The target is a heme NO-binding domain-containing protein from Kordiimonas.

Target sequence: MKGIVFTEFLSMVDEVFSPLVTEEIILACDLKTGGAYTSVGTYDYKELVALVVALSKRTETPVSQLVKAFGEYLFFALVKNFPEHIDTNQDIFSFLESIEDYIHIEVKKLYPDAQLPTIACEQPQNGTLLFDYKSRCPFADLAEGLITACAEHFKVAVSITREKVCETGTSATFMIQKMA

Starting minibinder sequence: DLFEDLYKEYGDDEPFFERIKELFEWFYEKIKNGKITKEQVKKRVERYLLRRFSGEQRELIKKALEILLENA

In silico complex, binder last:
């Protein structure tokens, strides 16, 4: 998992809660890195899982809610850092359909060792997209948060439901429906 | 208390001042109780915490670290 995911997560904890909460969860986790991440480094995703679990316990907030909120936060951080890849634009469905064949390729140019989810899309009918997510990492809630913030960015009202639920959170099929 | 004198210079952003004071009091207690070392705290603050803030917020953190290292 790329270090930018970790540095953005810790930045979110600083902003939403406090720097004290950030340092408390790092200390609670006994991490191999000691919570010392660079945005260009590559680290074990299990350290992020440990940090989220510690944050969940510290804040009494469900893990799924925190991971989804982080997905929303992370999307806008990506827009800020890579606007040319998100703003070339298209509607939300065309953008989501481009992730595997365009966005992931562009990310690999900047971060050659990036471990990215596999994305497959289809539109079974007008106004509906099926978004199939698969990853090594148990972050289906993160993907939902990213899609939610993406809809906000494109200024389109959508509903998002899961057609398949994976117990480990490593896969999900999202049904995304335009509401307007 | 150890960090209260910083209020005179940095207390204009009172919510941030209180968060940093609370954080550094927590570091002090963890060093005192042997849970972490001065070197671990110094490395964490200088390499990562300071990068997340700028201007007066960063200067407050630098001064709090100086007080911590001198008194722990």
């Amino acid at each position: 998992m790329k270090g930018i995911v970790f540095t953005e997560f810790l930045s979110m904890v600083d902003e939403v809660f406090s720097p004290l909460v950030t340092e408390e969860i790092i200390l609670a986790c006994d991490l191999k890195t000691g919570g010392a991440y660079t945005s260009v480094g590559t680290y074990d995703y299990k350290e992020l899982v440990a940090l989220v679990v510690a944050l969940s316990k510290r804040t009494e907030t469900p893990v799924s809610q925190l991971v989804k909120a982080f997905g929303e936060y992370l999307f806008f951080a990506l827009v800020k850092n890579f606007p040319e890849h998100i703003d070339t634009n298209q509607d939300i469905f065309s953008f989501l359909e481009s992730i595997e064949d365009y966005i992931h390729i562009e990310v690999k140019k900047l971060y050659p060792d990036a471990q990215l989810p596999t994305i497959a899309c289809e539109q079974p009918q007008n106004g509906t997209l099926l978004f199939d997510y698969k990853s090594r990492c148990p972050f289906a809630d993160l993907a939902e948060g990213l899609i939610t913030a993406c809809a906000e960015h494109f200024k389109v009202a959508v509903s998002i439901t899961r057609e398949k639920v994976c117990e480990t959170g490593t896969s999900a099929t999202f049904m995304i429906q335009k509401m307007a | 208390d150890l960090f209260e004198d910083l209020y005179k210079e940095y207390g204009d952003d009172e919510p941030f001042f209180e968060r940093i004071k609370e954080l550094f009091e927590w570091f002090y207690e963890k060093i005192k109780n042997g849970k972490i070392t001065k070197e671990q705290v110094k490395k964490r603050v200088e390499r990562y915490l300071l990068r997340r803030f700028s201007g007066e917020q960063r200067e407050l953190i630098k001064k709090a670290l100086e007080i911590l290292l001198e008194n722990a």

All structures and binding effects here are model predictions, and experiments might show otherwise.

Each mutant is compared with its parent, the best design so far, beginning with the starting sequence. The first swap is W26Y. Trp26, in the binder's second helix, lies against the target's Leu20, Glu23, Glu24 and Leu27. With W26Y present, the binder's hold is predicted to loosen. The mutant has no reliable docked position, so its contacts are unknown. Tyrosine's single ring may cover too little of the helical surface spanned by tryptophan's two.

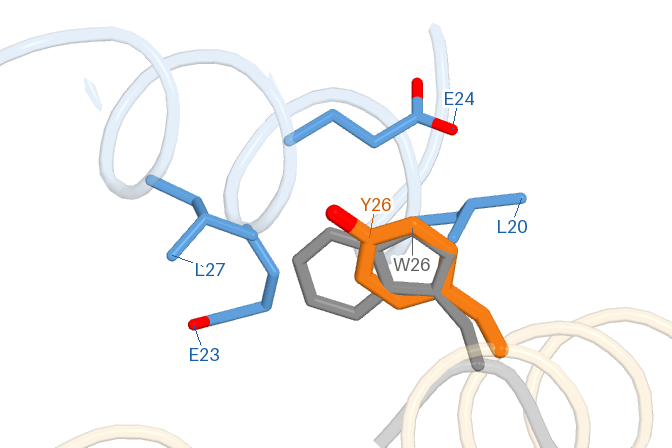
W26Y beside the target's Leu20, Glu23, Glu24 and Leu27, with the old side chain gray, the new one orange and target residues blue. In every panel, a dashed line is a polar contact in that particular model; some don't hold up in repeat predictions, and the text doesn't count them.

W26H replaces the same tryptophan, in contact with the same target residues, with histidine. The computed verdict on binding is a loss. Again the placement is uncertain. Histidine keeps a ring nitrogen that can donate a hydrogen bond, but it is smaller and more polar, and probably a poor partner for the leucines.

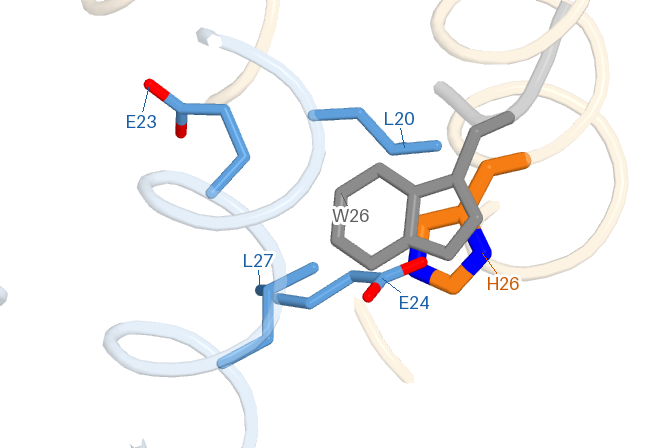
W26H with the target's Leu20, Glu23, Glu24 and Leu27.

R44L alters the binder's third helix, where Arg44 rests against the target's Glu23, forms a salt bridge with it, and hydrogen-bonds to the backbone of the target's Gly35. Once this swap is made, the binder is expected to grip more loosely than the parent. No dependable binding arrangement emerges. Leucine can supply neither polar interaction and may leave the glutamate less well compensated.

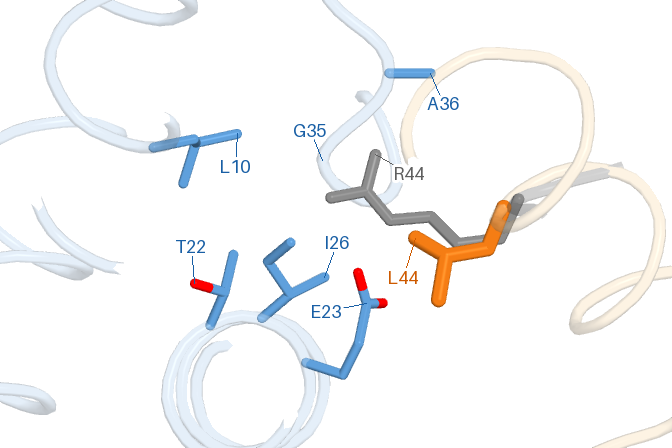
R44L laid onto the parent's pose, with the target's Leu10, Thr22, Glu23, Ile26, Gly35 and Ala36.

R44F puts an aromatic ring in place of that arginine, the partner of the target's Glu23 and Gly35. Engineered into the parent, it loosens predicted binding. This mutant also docks uncertainly. Both hydrophobic replacements fare worse, suggesting that arginine's charge and hydrogen bonding matter more here than bulk.

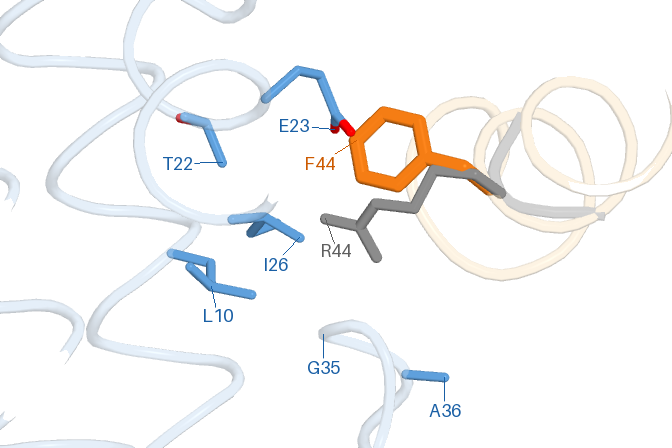
R44F laid onto the parent's pose, with the target's Leu10, Thr22, Glu23, Ile26, Gly35 and Ala36.

L23A shortens the binder's Leu23, a second-helix residue that touches the target's Leu20 and Glu23. The swap weakens modelled binding, and the mutant cannot be placed with confidence. Alanine suits a helix, but its methyl group probably leaves a gap where leucine fills the space between the proteins.

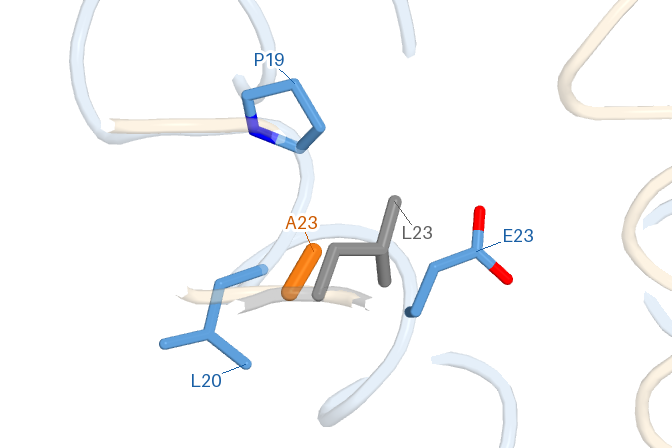
L23A with the target's Pro19, Leu20 and Glu23.

R19F changes the binder's Arg19, which sits earlier in the same helix and leans on the target's Ser18 and Pro19. With phenylalanine there, the hold is expected to slacken. The resulting complex is too uncertain to read contacts from. Although aromatic rings often stack on proline, this spot may suit a flexible chain with a polar tip better.

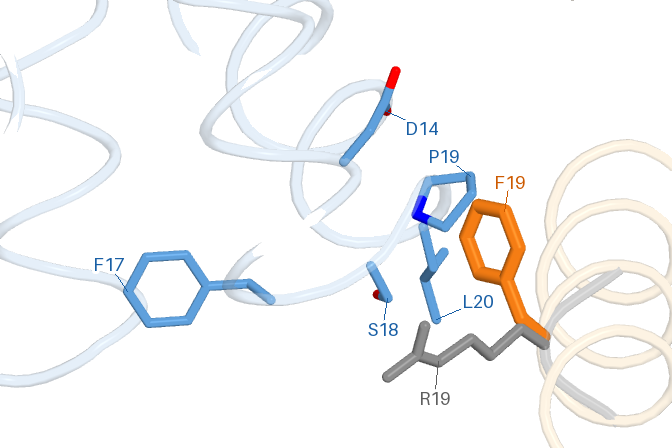
R19F laid onto the parent's pose, with the target's Asp14, Phe17, Ser18, Pro19 and Leu20.

F27N replaces the binder's Phe27, a second-helix residue lying against the target's Glu23. The prediction for binding is a loss, with no trustworthy docked structure. Asparagine is smaller, polar and less favorable in helices, so the cost could come from lost packing, a less stable binder, or both.

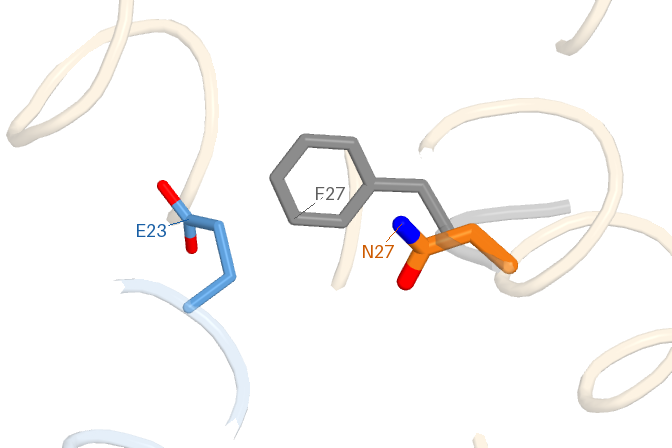
F27N with the target's Glu23.

K30L acts one turn farther along, where the binder's Lys30 contacts the target's Leu27. Once it is made, the binder is predicted to grip more tightly than the parent. The binder's new Leu30 only grazes that leucine, so added contact does not explain the gain. Removing a charge beside a hydrophobic residue may help, as may leucine's preference for helices. K30L is carried forward into the new parent.

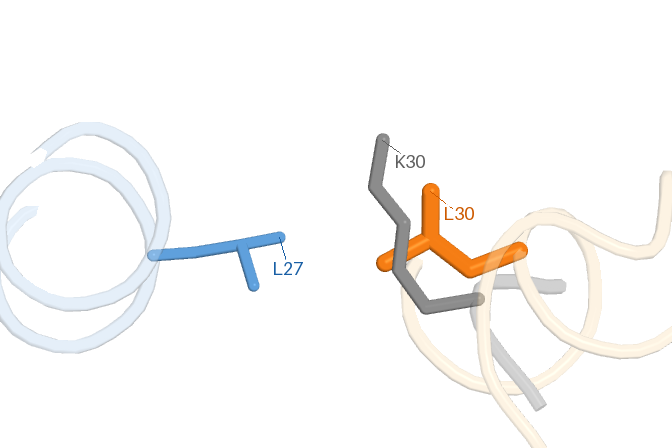
K30L with the target's Leu27.

Y48G removes the side chain of the binder's Tyr48, which extends from the third helix to Ala36 in a target loop. Built into the K30L parent, it greatly tightens predicted binding. Gly48 makes no lasting contact with the target, but the interface shifts around it. The binder's Leu23 gains contact with the target's Pro19, its Phe27 regains a contact with Glu23 that was absent in the parent, and its Arg52 reaches Leu10. Meanwhile the binder's Phe53 leaves Pro19.

Glycine usually destabilizes a helix, so a plausible reading is that the bulky tyrosine keeps the binder from seating well, and that removing it outweighs this cost. The parent now carries both K30L and Y48G.

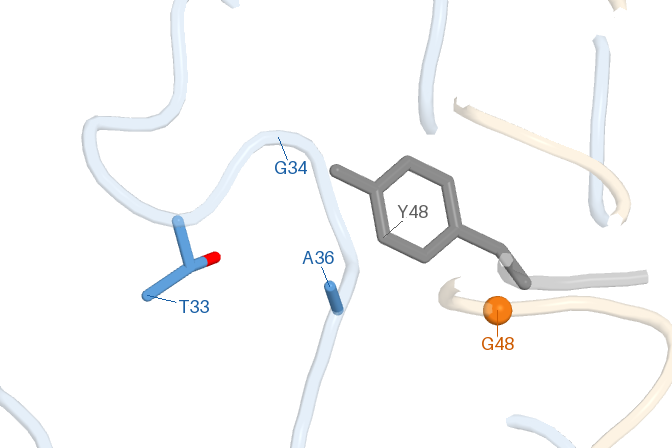
Y48G with the target's Thr33, Gly34 and Ala36.

S54E adds a negative charge at the binder's Ser54, a loop residue with no stable target contact. The swap leaves computed binding essentially unchanged. The glutamate makes no stable contact either, and is probably too far away for its charge to matter. Ser54 is retained.

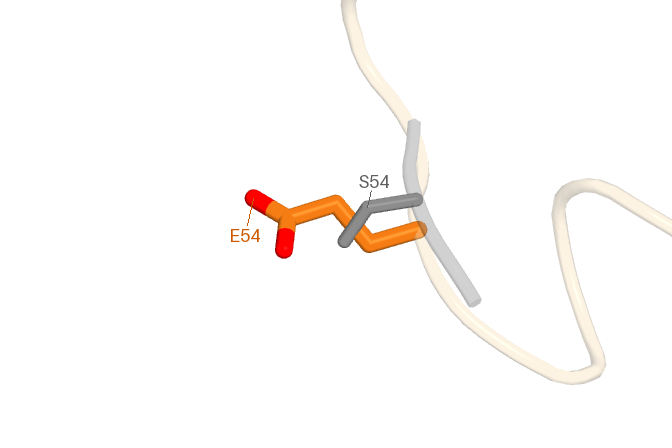
S54E, with no target residue near enough to be drawn.

W26L tests an aliphatic side chain in place of the binder's Trp26, which still spans the target's Leu20, Glu23, Glu24 and Leu27. With this swap, the predicted hold loosens sharply. Of those partners, Leu26 reaches only Leu20, and the binder's Arg44 loses the hydrogen bond it makes in the parent to the backbone of the target's Glu23. Hydrophobicity alone seems insufficient. Together with the tyrosine and histidine mutants, this points to a need for tryptophan's broad, flat surface.

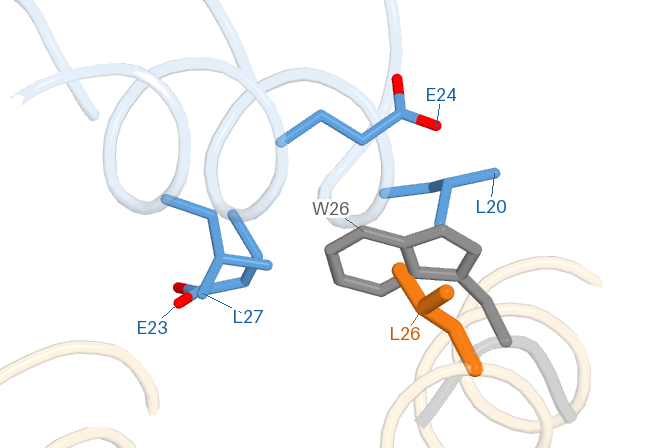
W26L with the target's Leu20, Glu23, Glu24 and Leu27.

E4D shortens Glu4 in the binder's first helix, which has no persistent contact with the target. The modelled result is no appreciable change in binding. Asp4 likewise stays clear of the target and preserves the charge. The binder's Arg19 loses a hydrogen bond to the backbone of the target's Asp14, apparently at little cost. The swap is not kept.

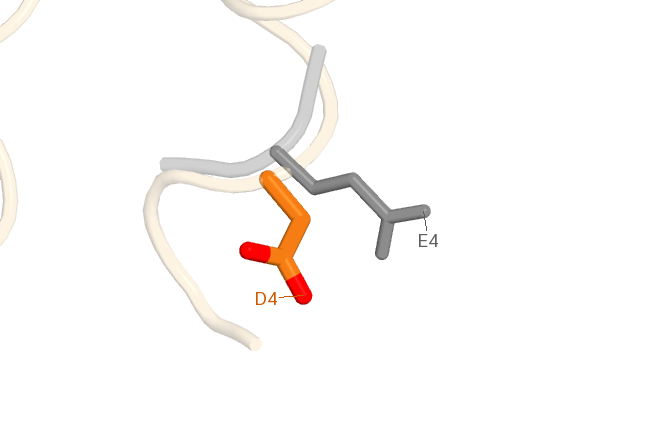
E4D, with no target residue within drawing range.

E25T replaces the binder's Glu25, which neighbors Trp26 but does not steadily touch the target. Once it is made, the binder is expected to grip about as tightly as the parent. Thr25 also stays out of the interface. Adjacent residues in a helix point in different directions, which likely explains this tolerance beside so sensitive a position. The parent stands.

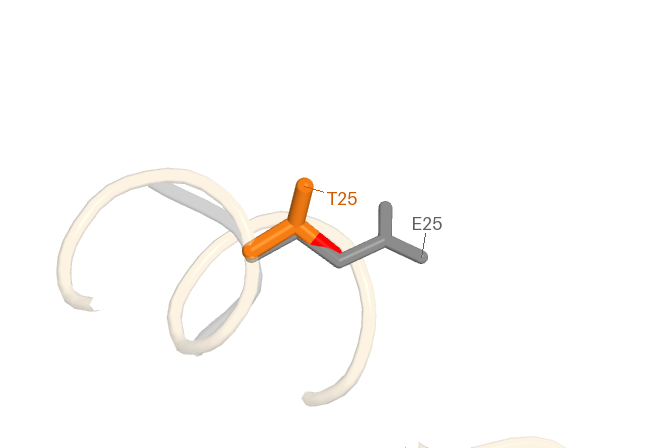
E25T, with no target residue close enough to show.

R52A trims the binder's Arg52, a third-helix residue that rests on the target's Leu10 and forms salt bridges with both Asp14 and Glu23. Introduced into the parent, it loosens predicted binding severely. The mutant has no convincing docked position. Alanine can neither reach the leucine nor pair with the acids, so the swap probably removes a central anchor.

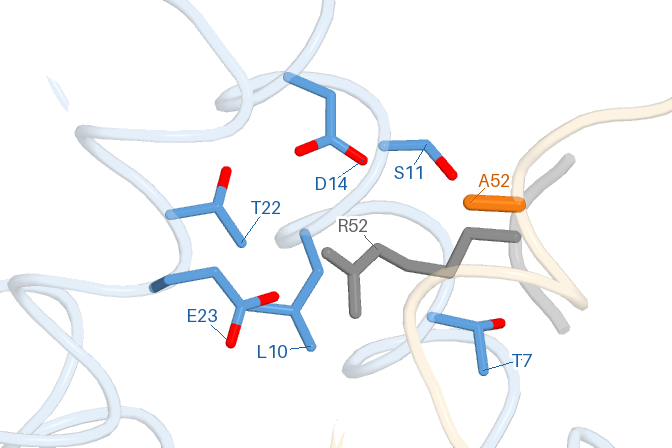
R52A with the target's Thr7, Leu10, Ser11, Asp14, Thr22 and Glu23.

R47E reverses the charge of the binder's Arg47, which only brushes the target's Ala36 from the third helix. The swap leaves predicted binding about the same. Glu47 brushes the same alanine, and the binder's Arg44 gains packing against the target's Glu23 without evident benefit. Unlike Arg44 and Arg52, this arginine has no salt bridge with the target to lose, which may explain the tolerance. The swap is not adopted.

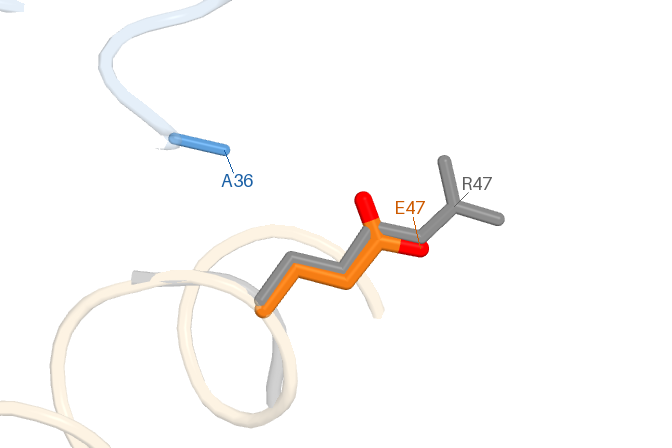
R47E with the target's Ala36.

L49M changes the binder's Leu49, a third-helix residue in light contact with the target's Pro19 and Glu23. With methionine present, the binder is expected to hold much as before. Met49 makes the same faint contacts, as fits a side chain of similar size and hydrophobicity. The hydrogen bond from the binder's Arg19 to the target's Asp14 backbone again disappears with little effect. Leu49 stays.

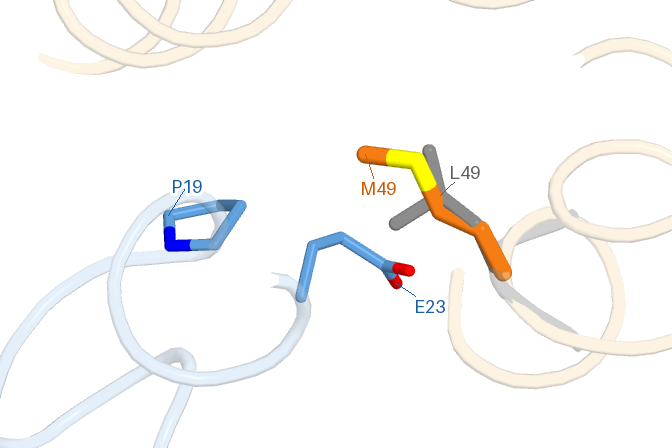
L49M with the target's Pro19 and Glu23.

The best design overall carries K30L and Y48G. It is predicted to bind far better than the starting design, and its interface is modelled with confidence.

Final sequence: DLFEDLYKEYGDDEPFFERIKELFEWFYELIKNGKITKEQVKKRVERGLLRRFSGEQRELIKKALEILLENA

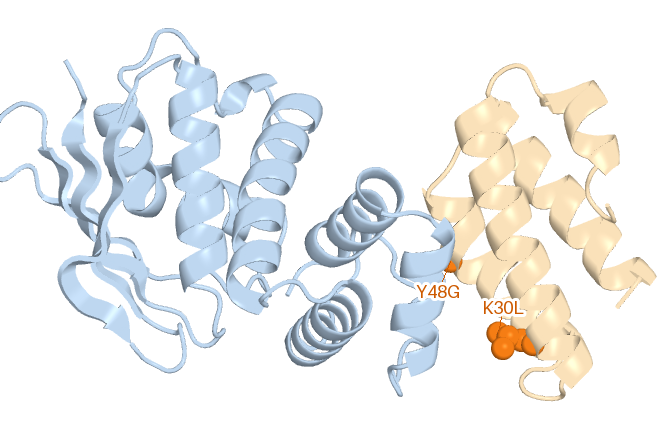
The final complex, with the target pale blue, the binder pale orange and side chains that differ from the start as orange spheres.

Against this target, the predictions favor broad nonpolar packing combined with well-placed positive charges. The binder's second helix covers the target's Pro19, Leu20, Glu23, Glu24 and Leu27, and does best with tryptophan at position 26, leucine at 23, phenylalanine at 27 and arginine at 19. Its third helix supplies Arg44 and Arg52, which both pair with the target's Glu23, while Arg52 also pairs with Asp14. At the margins, leucine is favored over lysine at binder position 30, and glycine over tyrosine at 48, although other small residues are untested there. Binder positions 4, 25, 47, 49 and 54 tolerate the swaps tried but gain nothing from them. The predictions argue against shrinking the second helix's hydrophobic contact residues, replacing the interface arginines with nonpolar side chains, or keeping a bulky tyrosine against the target's Ala36 loop.